Target, a glutaredoxin-like protein from Saccharomycetaceae: MIQRVFSRSIHYSRPAQNLNNVRLTLFSKANCGLCTKAKTVLSSVLEEDKYKDKVQLNLIDIDSPNNKEWWDKYCFDIPVLHIENNKSGEISKIFHKMTESEVKDGIHEME

Starting nanobody (VHH): EVQLVESGGGLVQPGGSLTLSCAASGSTSGIYVMAWYRQAPGKKRELVAGINTGGLTIYMDSVKGRFTISRDNAKNSVYLQMNSLRAEDTAVYYCAALKYTDDEYEEYWGQGTLVTVSS

This is the structural model for those sequences.
């Protein structure tokens, strides 16, 4: 359960279930067992009825020539998961290993 | 198990050049990134340059244009050409390798080679 008490703005309550605002991006490479495990965890989460067809997953191969910016940022850290609120632009990150519970908590923090 | 052995350190005058070498041996399959880090006394270790198997490179800002990393995949070796050396480049330089396996990633470090830039 993730709760903001106060920031510079007043938060009374979040809209329940605005999962359409949440986007996941997994930064990965080929020949990476941890990356395969991360994909399995994310697939399991996104097959649940609550998340299915609501939360989008994007896959980025950091070794691709078009992704040099991401290689520069994450070449020592993959796999990396971004959990983004696509309206506010807020991003939470999980590095290397992740559980279904951690992914779900991150999604709910961002909705 | 990967072993990394650095060489090429020494004493050099400001403006001078050195080439550092690092050879990887053992179970080198799966090494993705090889890199040079450095640590000066009283400072934390910092990335200097890195290179992946495909030749993509990264450099810290203060060495860009002066240092060049290169890799010989057949010899499992990485090199750091250091030009226009300055006193602030004085440090122990460490070779590092990042290896991915099915279940984890592994970091390997060499013993370090000292570079001293002094008149």
């Amino acid at each position: 359960m993730i709760q903001r008490v106060f920031s510079r703005s007043i938060h009374y309550s979040r809209p329940a279930q605005n999962l359409n605002n949440v986007r996941l991006t997994l930064f990965s490479k080929a020949n990476c067992g941890l990356c395969t495990k991360a994909k399995t965890v994310l697939s399991s989460v996104l097959e649940e009825d609550k998340y299915k067809d609501k939360v989008q997953l994007n896959l980025i191969d950091i070794d691709s020539p078009n992704n040099k910016e991401w290689w520069d940022k994450y070449c020592f850290d993959i796999p990396v998961l971004h959990i983004e609120n696509n309206k506010s632009g807020e991003i939470s990150k999980i590095f290397h290993k992740m559980t279904e519970s951690e992914v779900k908590d991150g999604i709910h923090e961002m909705e | 198990e990967v072993q990394l052995v650095e060489s090429g350190g020494g004493l050099v005058q400001p403006g001078g050049s050195l080439t550092l070498s690092c050879a990887a041996s053992g179970s080198t399959s799966g090494i993705y990134v090889m890199a040079w880090y450095r640590q000066a006394p009283g400072k934390k270790r910092e990335l200097v340059a890195g290179i992946n198997t495909g030749g993509l490179t990264i450099y810290m800002d203060s060495v860009k244009g002066r240092f060049t990393i290169s890799r010989d995949n057949a010899k499992n070796s990485v090199y750091l050409q250091m030009n226009s050396l300055r006193a602030e480049d004085t440090a122990v330089y460490y070779c590092a390798a990042l290896k991915y396996t099915d279940d984890e990633y592994e970091e390997y470090w060499g013993q370090g080679t000292l570079v001293t830039v002094s008149s």

At the site, binder V33, A35, L47 and L98 surrounded target F76, while binder Y32 and CDR2 met target D63, W71 and their neighbours. CDR3 reached across target K29, C32, L34, K37, I78 and H96. Numbering is sequential along each chain, not an antibody scheme. Every structure and binding effect described here was computed, not measured. Each mutant was made from, and compared with, the best design so far, called the template.

The first mutation, E104D, shortened a CDR3 glutamate that only grazed target L34. Predicted outcome: gain of affinity. The aspartate formed a salt bridge with target K97, probably because the shorter chain positioned its charge better. This mutant became the template.

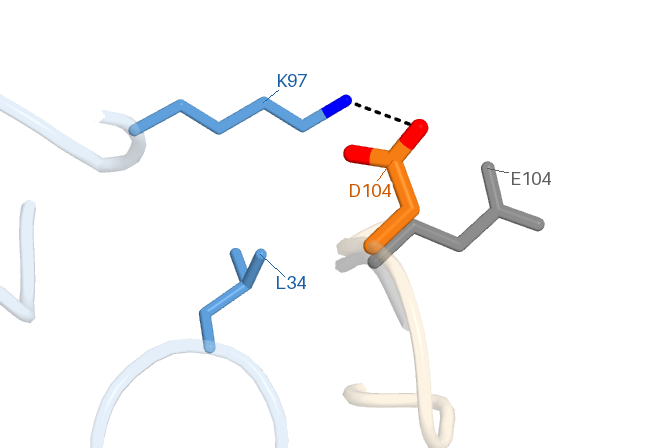
E104D near target L34 and K97, with the old side chain gray, the new one orange and target residues blue. Here and below, any dashes link polar atoms that lie close in one sampled model; the description keeps to bonds found in a majority of the models.

Y100D replaced the CDR3 tyrosine that lay against target K29, C32 and I78 and hydrogen-bonded to the I78 backbone. In the prediction, it seemed to hurt binding badly. The mutant could not be placed reliably on the target. Aspartate presumably lacked both the ring's packing surface and its reach.

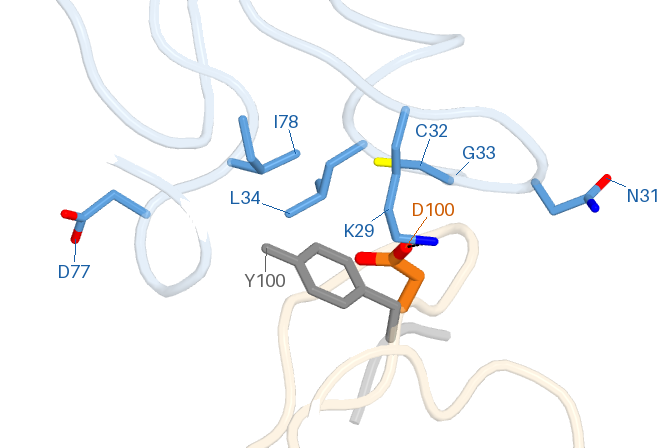
Y100D among target K29, C32, I78 and their neighbours.

D104Y put tyrosine in place of the aspartate paired with target K97. It was computed to be strongly affinity-reducing. No dependable binding geometry emerged, though losing the charge pair likely contributed.

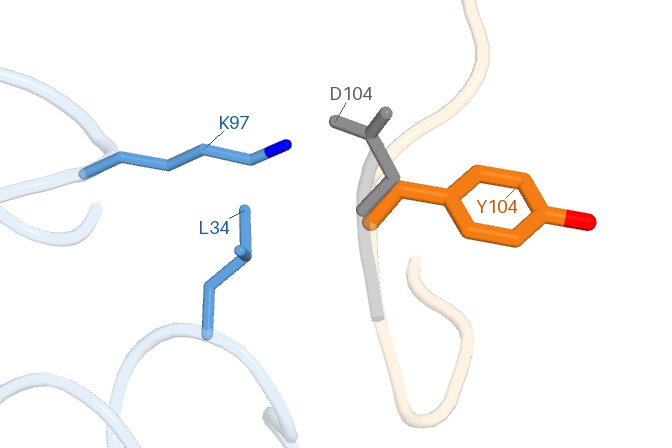
D104Y with target L34 and K97.

L56N changed a CDR2 leucine resting on target K68 and W71. Predicted outcome: essentially no change in affinity. Asparagine kept the W71 contact, suggesting that this position needed neither a hydrophobic side chain nor packing against K68. The template kept leucine.

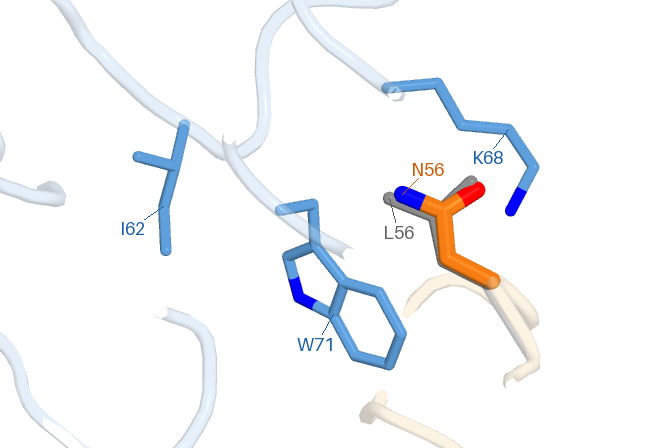
L56N beside target I62, K68 and W71.

N52E altered the CDR2 asparagine that hydrogen-bonded to target D63 and touched W71. Modelled binding suffered severely, and the arrangement of the complex was uncertain. A longer, negatively charged side chain may have been repelled by D63, to which the amide could donate a hydrogen bond.

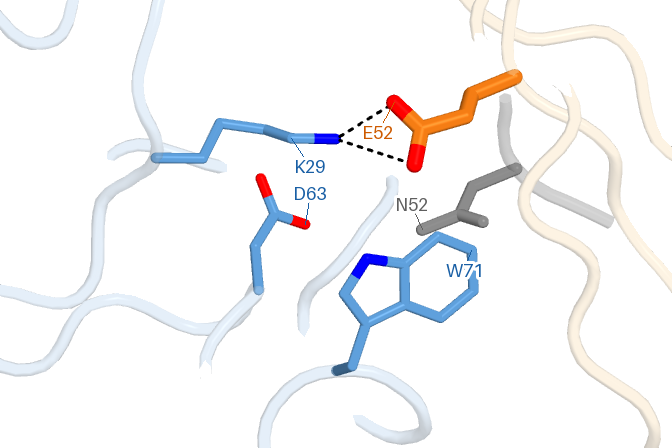
N52E with target K29, D63 and W71.

Y100R swapped in arginine for the ring lying on target K29, C32 and I78. The prediction marked it as sharply affinity-reducing. There was no trustworthy placement to inspect. Length alone apparently could not replace the ring, and positive charge near K29 may have added a penalty.

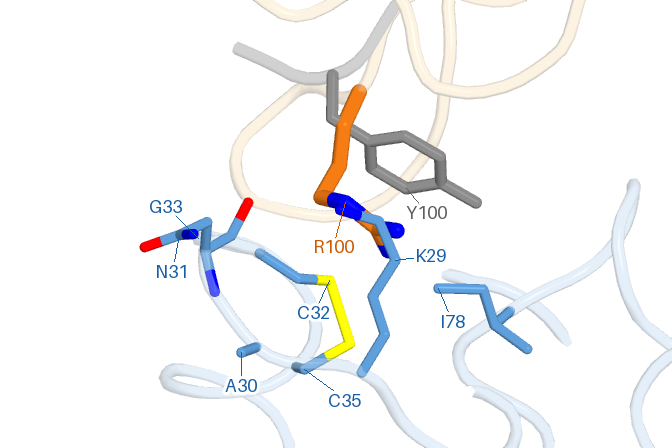
Y100R laid onto the template's pose, near target K29, C32 and I78.

I58T made a CDR2 residue contacting target W71 and D72 smaller and more polar. Predicted outcome: about the same affinity. Threonine kept those contacts and added a hydrogen bond to D72, while binder Y37 replaced binder L47 against target F76. The new bond may have merely offset the smaller hydrophobic surface. The mutation was not kept.

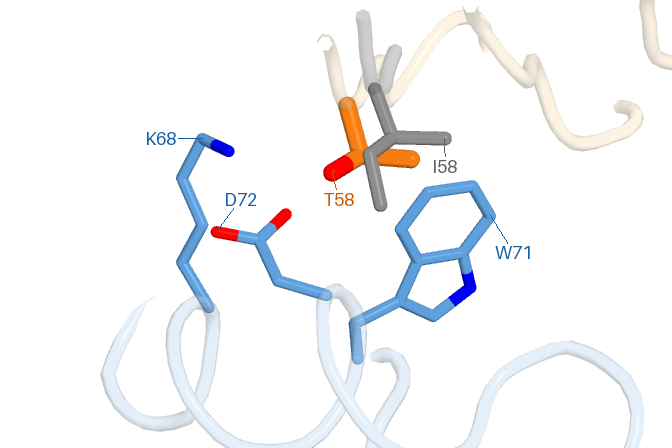
I58T beside target K68, W71 and D72.

Y105I replaced a CDR3 tyrosine that leaned on target L34 and H96 and, in the template, hydrogen-bonded to H96. It seemed to help modelled binding greatly. Isoleucine touched the same residues without the hydrogen bond, so a compact, branched hydrophobe probably fitted this patch better. The template now carried E104D and Y105I.

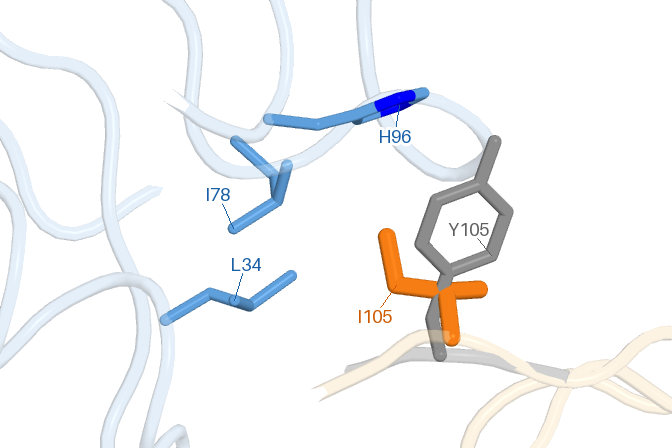
Y105I with target L34, I78 and H96.

T57I changed a CDR2 residue whose backbone hydrogen-bonded to target K68. It was computed to be roughly affinity-neutral. The bond persisted, consistent with a contact that depended little on the side chain. Threonine stayed in the template.

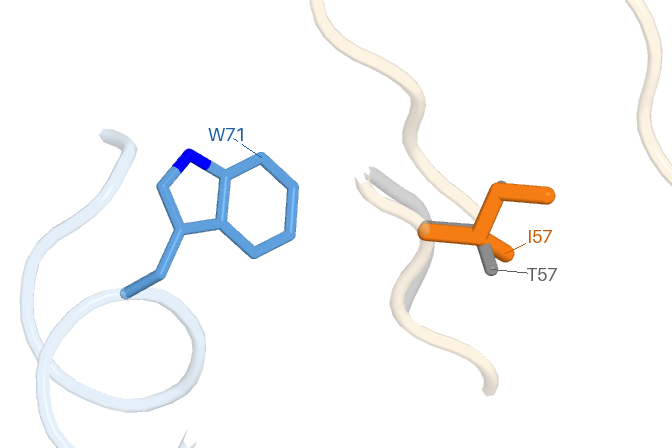
T57I near target W71.

V33F enlarged the CDR1 valine sitting against target F76. Predicted outcome: a large loss of affinity. The binder had no well-defined position on the target, perhaps because a phenyl ring could not fit in the space beside F76.

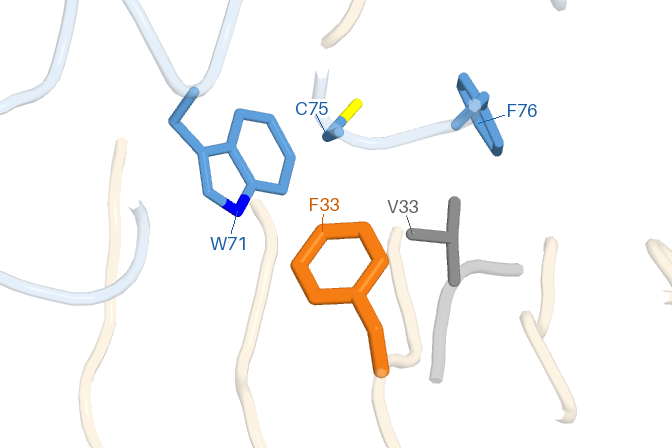
V33F with target W71, C75 and F76.

D104R reversed the charge of the binder residue bridging to target K97. In the model, this appeared to hurt binding. Arginine only brushed target L34, and the salt bridge from binder D103 to target K37 also disappeared. A positive side chain was probably a poor match for these lysines.

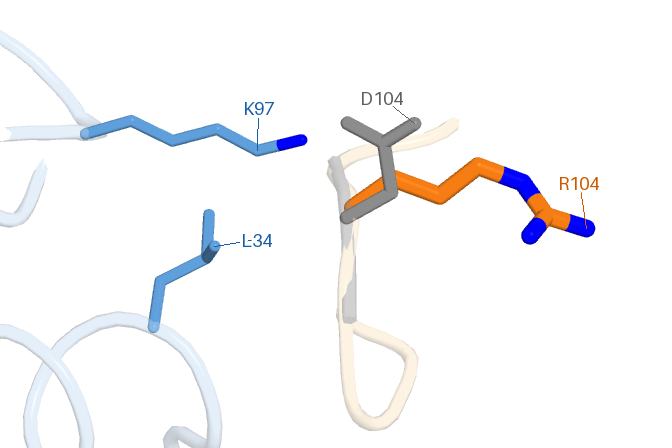
D104R near target L34 and K97.

Y32W replaced the CDR1 tyrosine that contacted target K29 and D63 and hydrogen-bonded to D63 and W71. The computed effect was affinity-reducing. Tryptophan added packing with target I62, W71, C75 and I78 but lost the W71 hydrogen bond. Binder V33 and T57 gained contacts with W71, binder I58 shifted from W71 to C75, and binder D104 lost its bridge to target K97. The broader packing apparently did not repay the lost polar interactions.

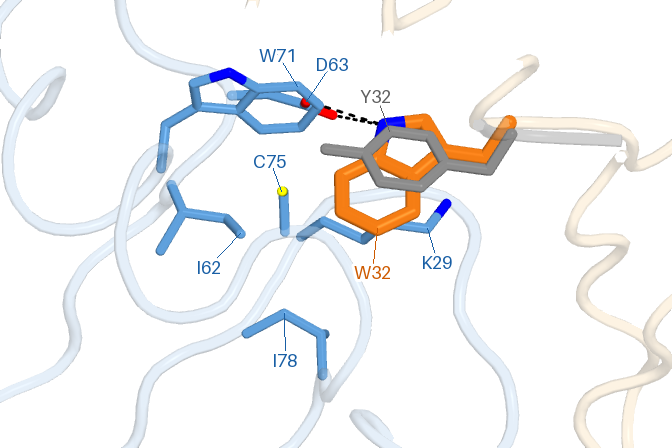
Y32W among target K29, I62, D63, W71, C75 and I78.

T101N changed a CDR3 threonine that scarcely reached target G33. Predicted outcome: loss of affinity. Asparagine was just as peripheral, but binder D104 no longer paired with target K97. Threonine may have helped shape the loop for that pairing.

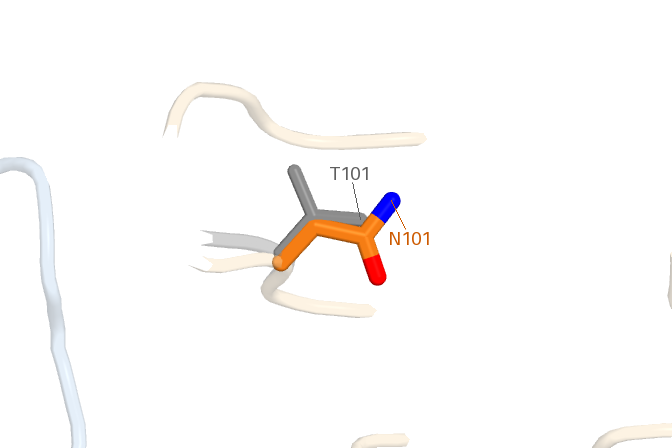
Close-up of T101N in the binder.

V33I added a single carbon to the valine next to target F76. It seemed to help predicted binding. Isoleucine retained F76 and also reached target W71, plausibly filling a gap too small for phenylalanine. V33I joined E104D and Y105I in the template.

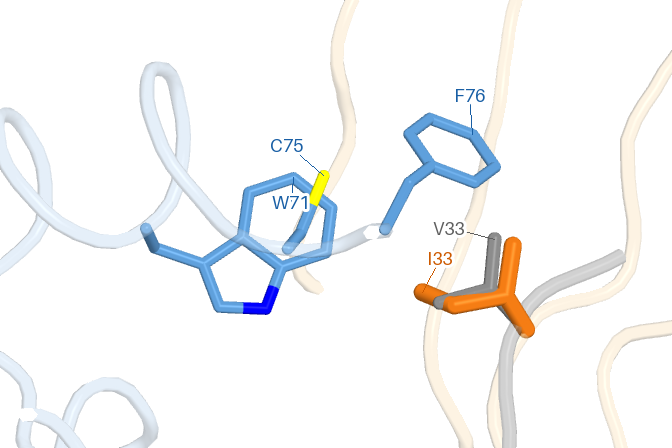
V33I with target W71, C75 and F76.

D104W substituted tryptophan for the salt-bridge partner of target K97. It was modelled as affinity-reducing. The indole merely skimmed target L34, and the missing charge pair was the likely cost. The contacts did not explain why tyrosine, on an earlier template, had cost more.

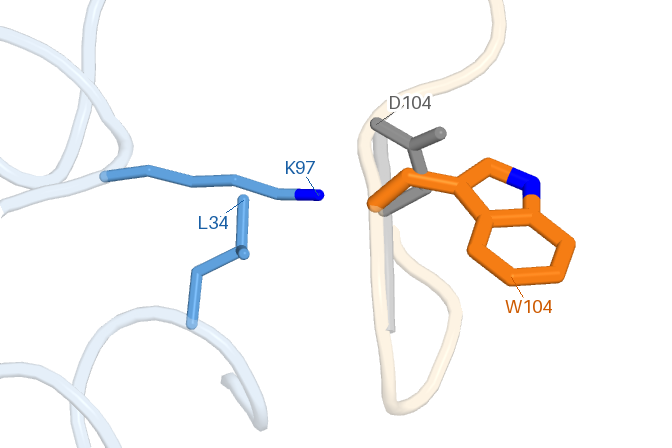
D104W beside target L34 and K97.

T101E placed an acid where threonine made glancing contact with target G33. Predicted outcome: lower affinity. Glutamate hardly touched G33 either, and the bridge from binder D104 to target K97 was again lost. Since neutral asparagine had done the same, loop geometry was a likelier cause than charge.

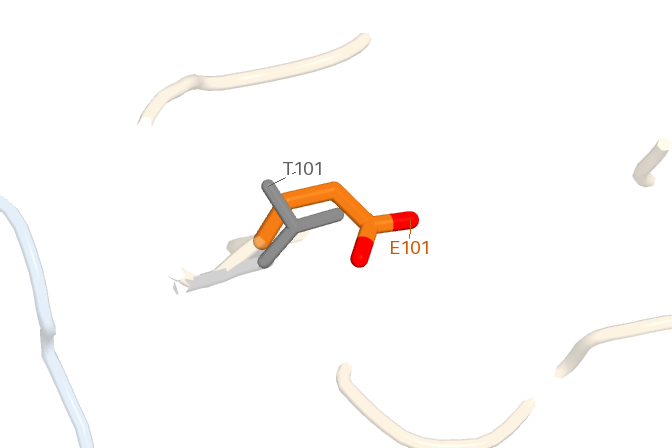
Close-up of T101E in the binder.

Y100E introduced glutamate in place of the tyrosine spanning target K29, C32 and I78. Computed binding was much weaker. Glutamate lay against K29 and formed a salt bridge with it, but gave up C32 and I78, including the backbone hydrogen bond. Binder L56 also lost contact with target D63, as did binder I105 with target H96. A charge pair apparently could not stand in for the ring and its hydroxyl.

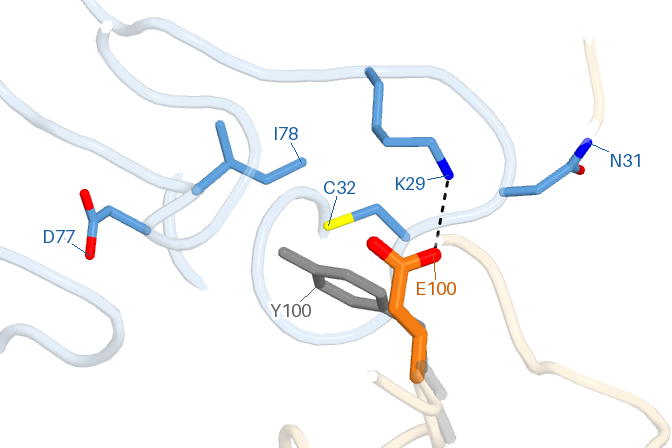
Y100E among target K29, N31, C32, D77 and I78.

The best design carried V33I, E104D and Y105I. It was predicted to bind far better than the start, with a confidently modelled interface.

Final nanobody: EVQLVESGGGLVQPGGSLTLSCAASGSTSGIYIMAWYRQAPGKKRELVAGINTGGLTIYMDSVKGRFTISRDNAKNSVYLQMNSLRAEDTAVYYCAALKYTDDDIEEYWGQGTLVTVSS

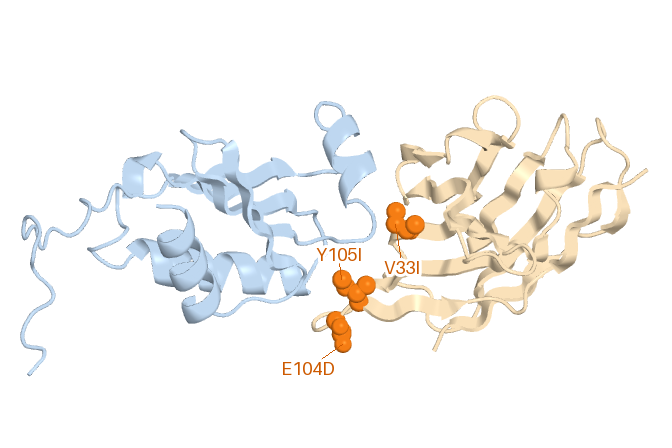
The final complex, with the target pale blue, the binder pale orange and side chains differing from the start as orange spheres.

Against this target, the predictions favored snug aliphatic packing: isoleucine at binder position 105 against target L34 and H96, and at binder position 33 against target W71 and F76. They also favored binder Y100 reaching the target I78 backbone, and binder Y32 and N52 hydrogen-bonding to target D63. Aspartate was preferred at binder position 104, opposite target K97, with binder T101 perhaps supporting the loop. Binder A35, L47 and L98 around target F76, and binder D103 opposite target K37, contributed contacts but were never varied. Binder positions 56 to 58 tolerated the substitutions tried.

The predictions argued against charged residues at binder position 100, glutamate at 52, the bulk of phenylalanine at 33 or tryptophan at 32, aromatic or positive side chains at 104, and asparagine or glutamate at 101.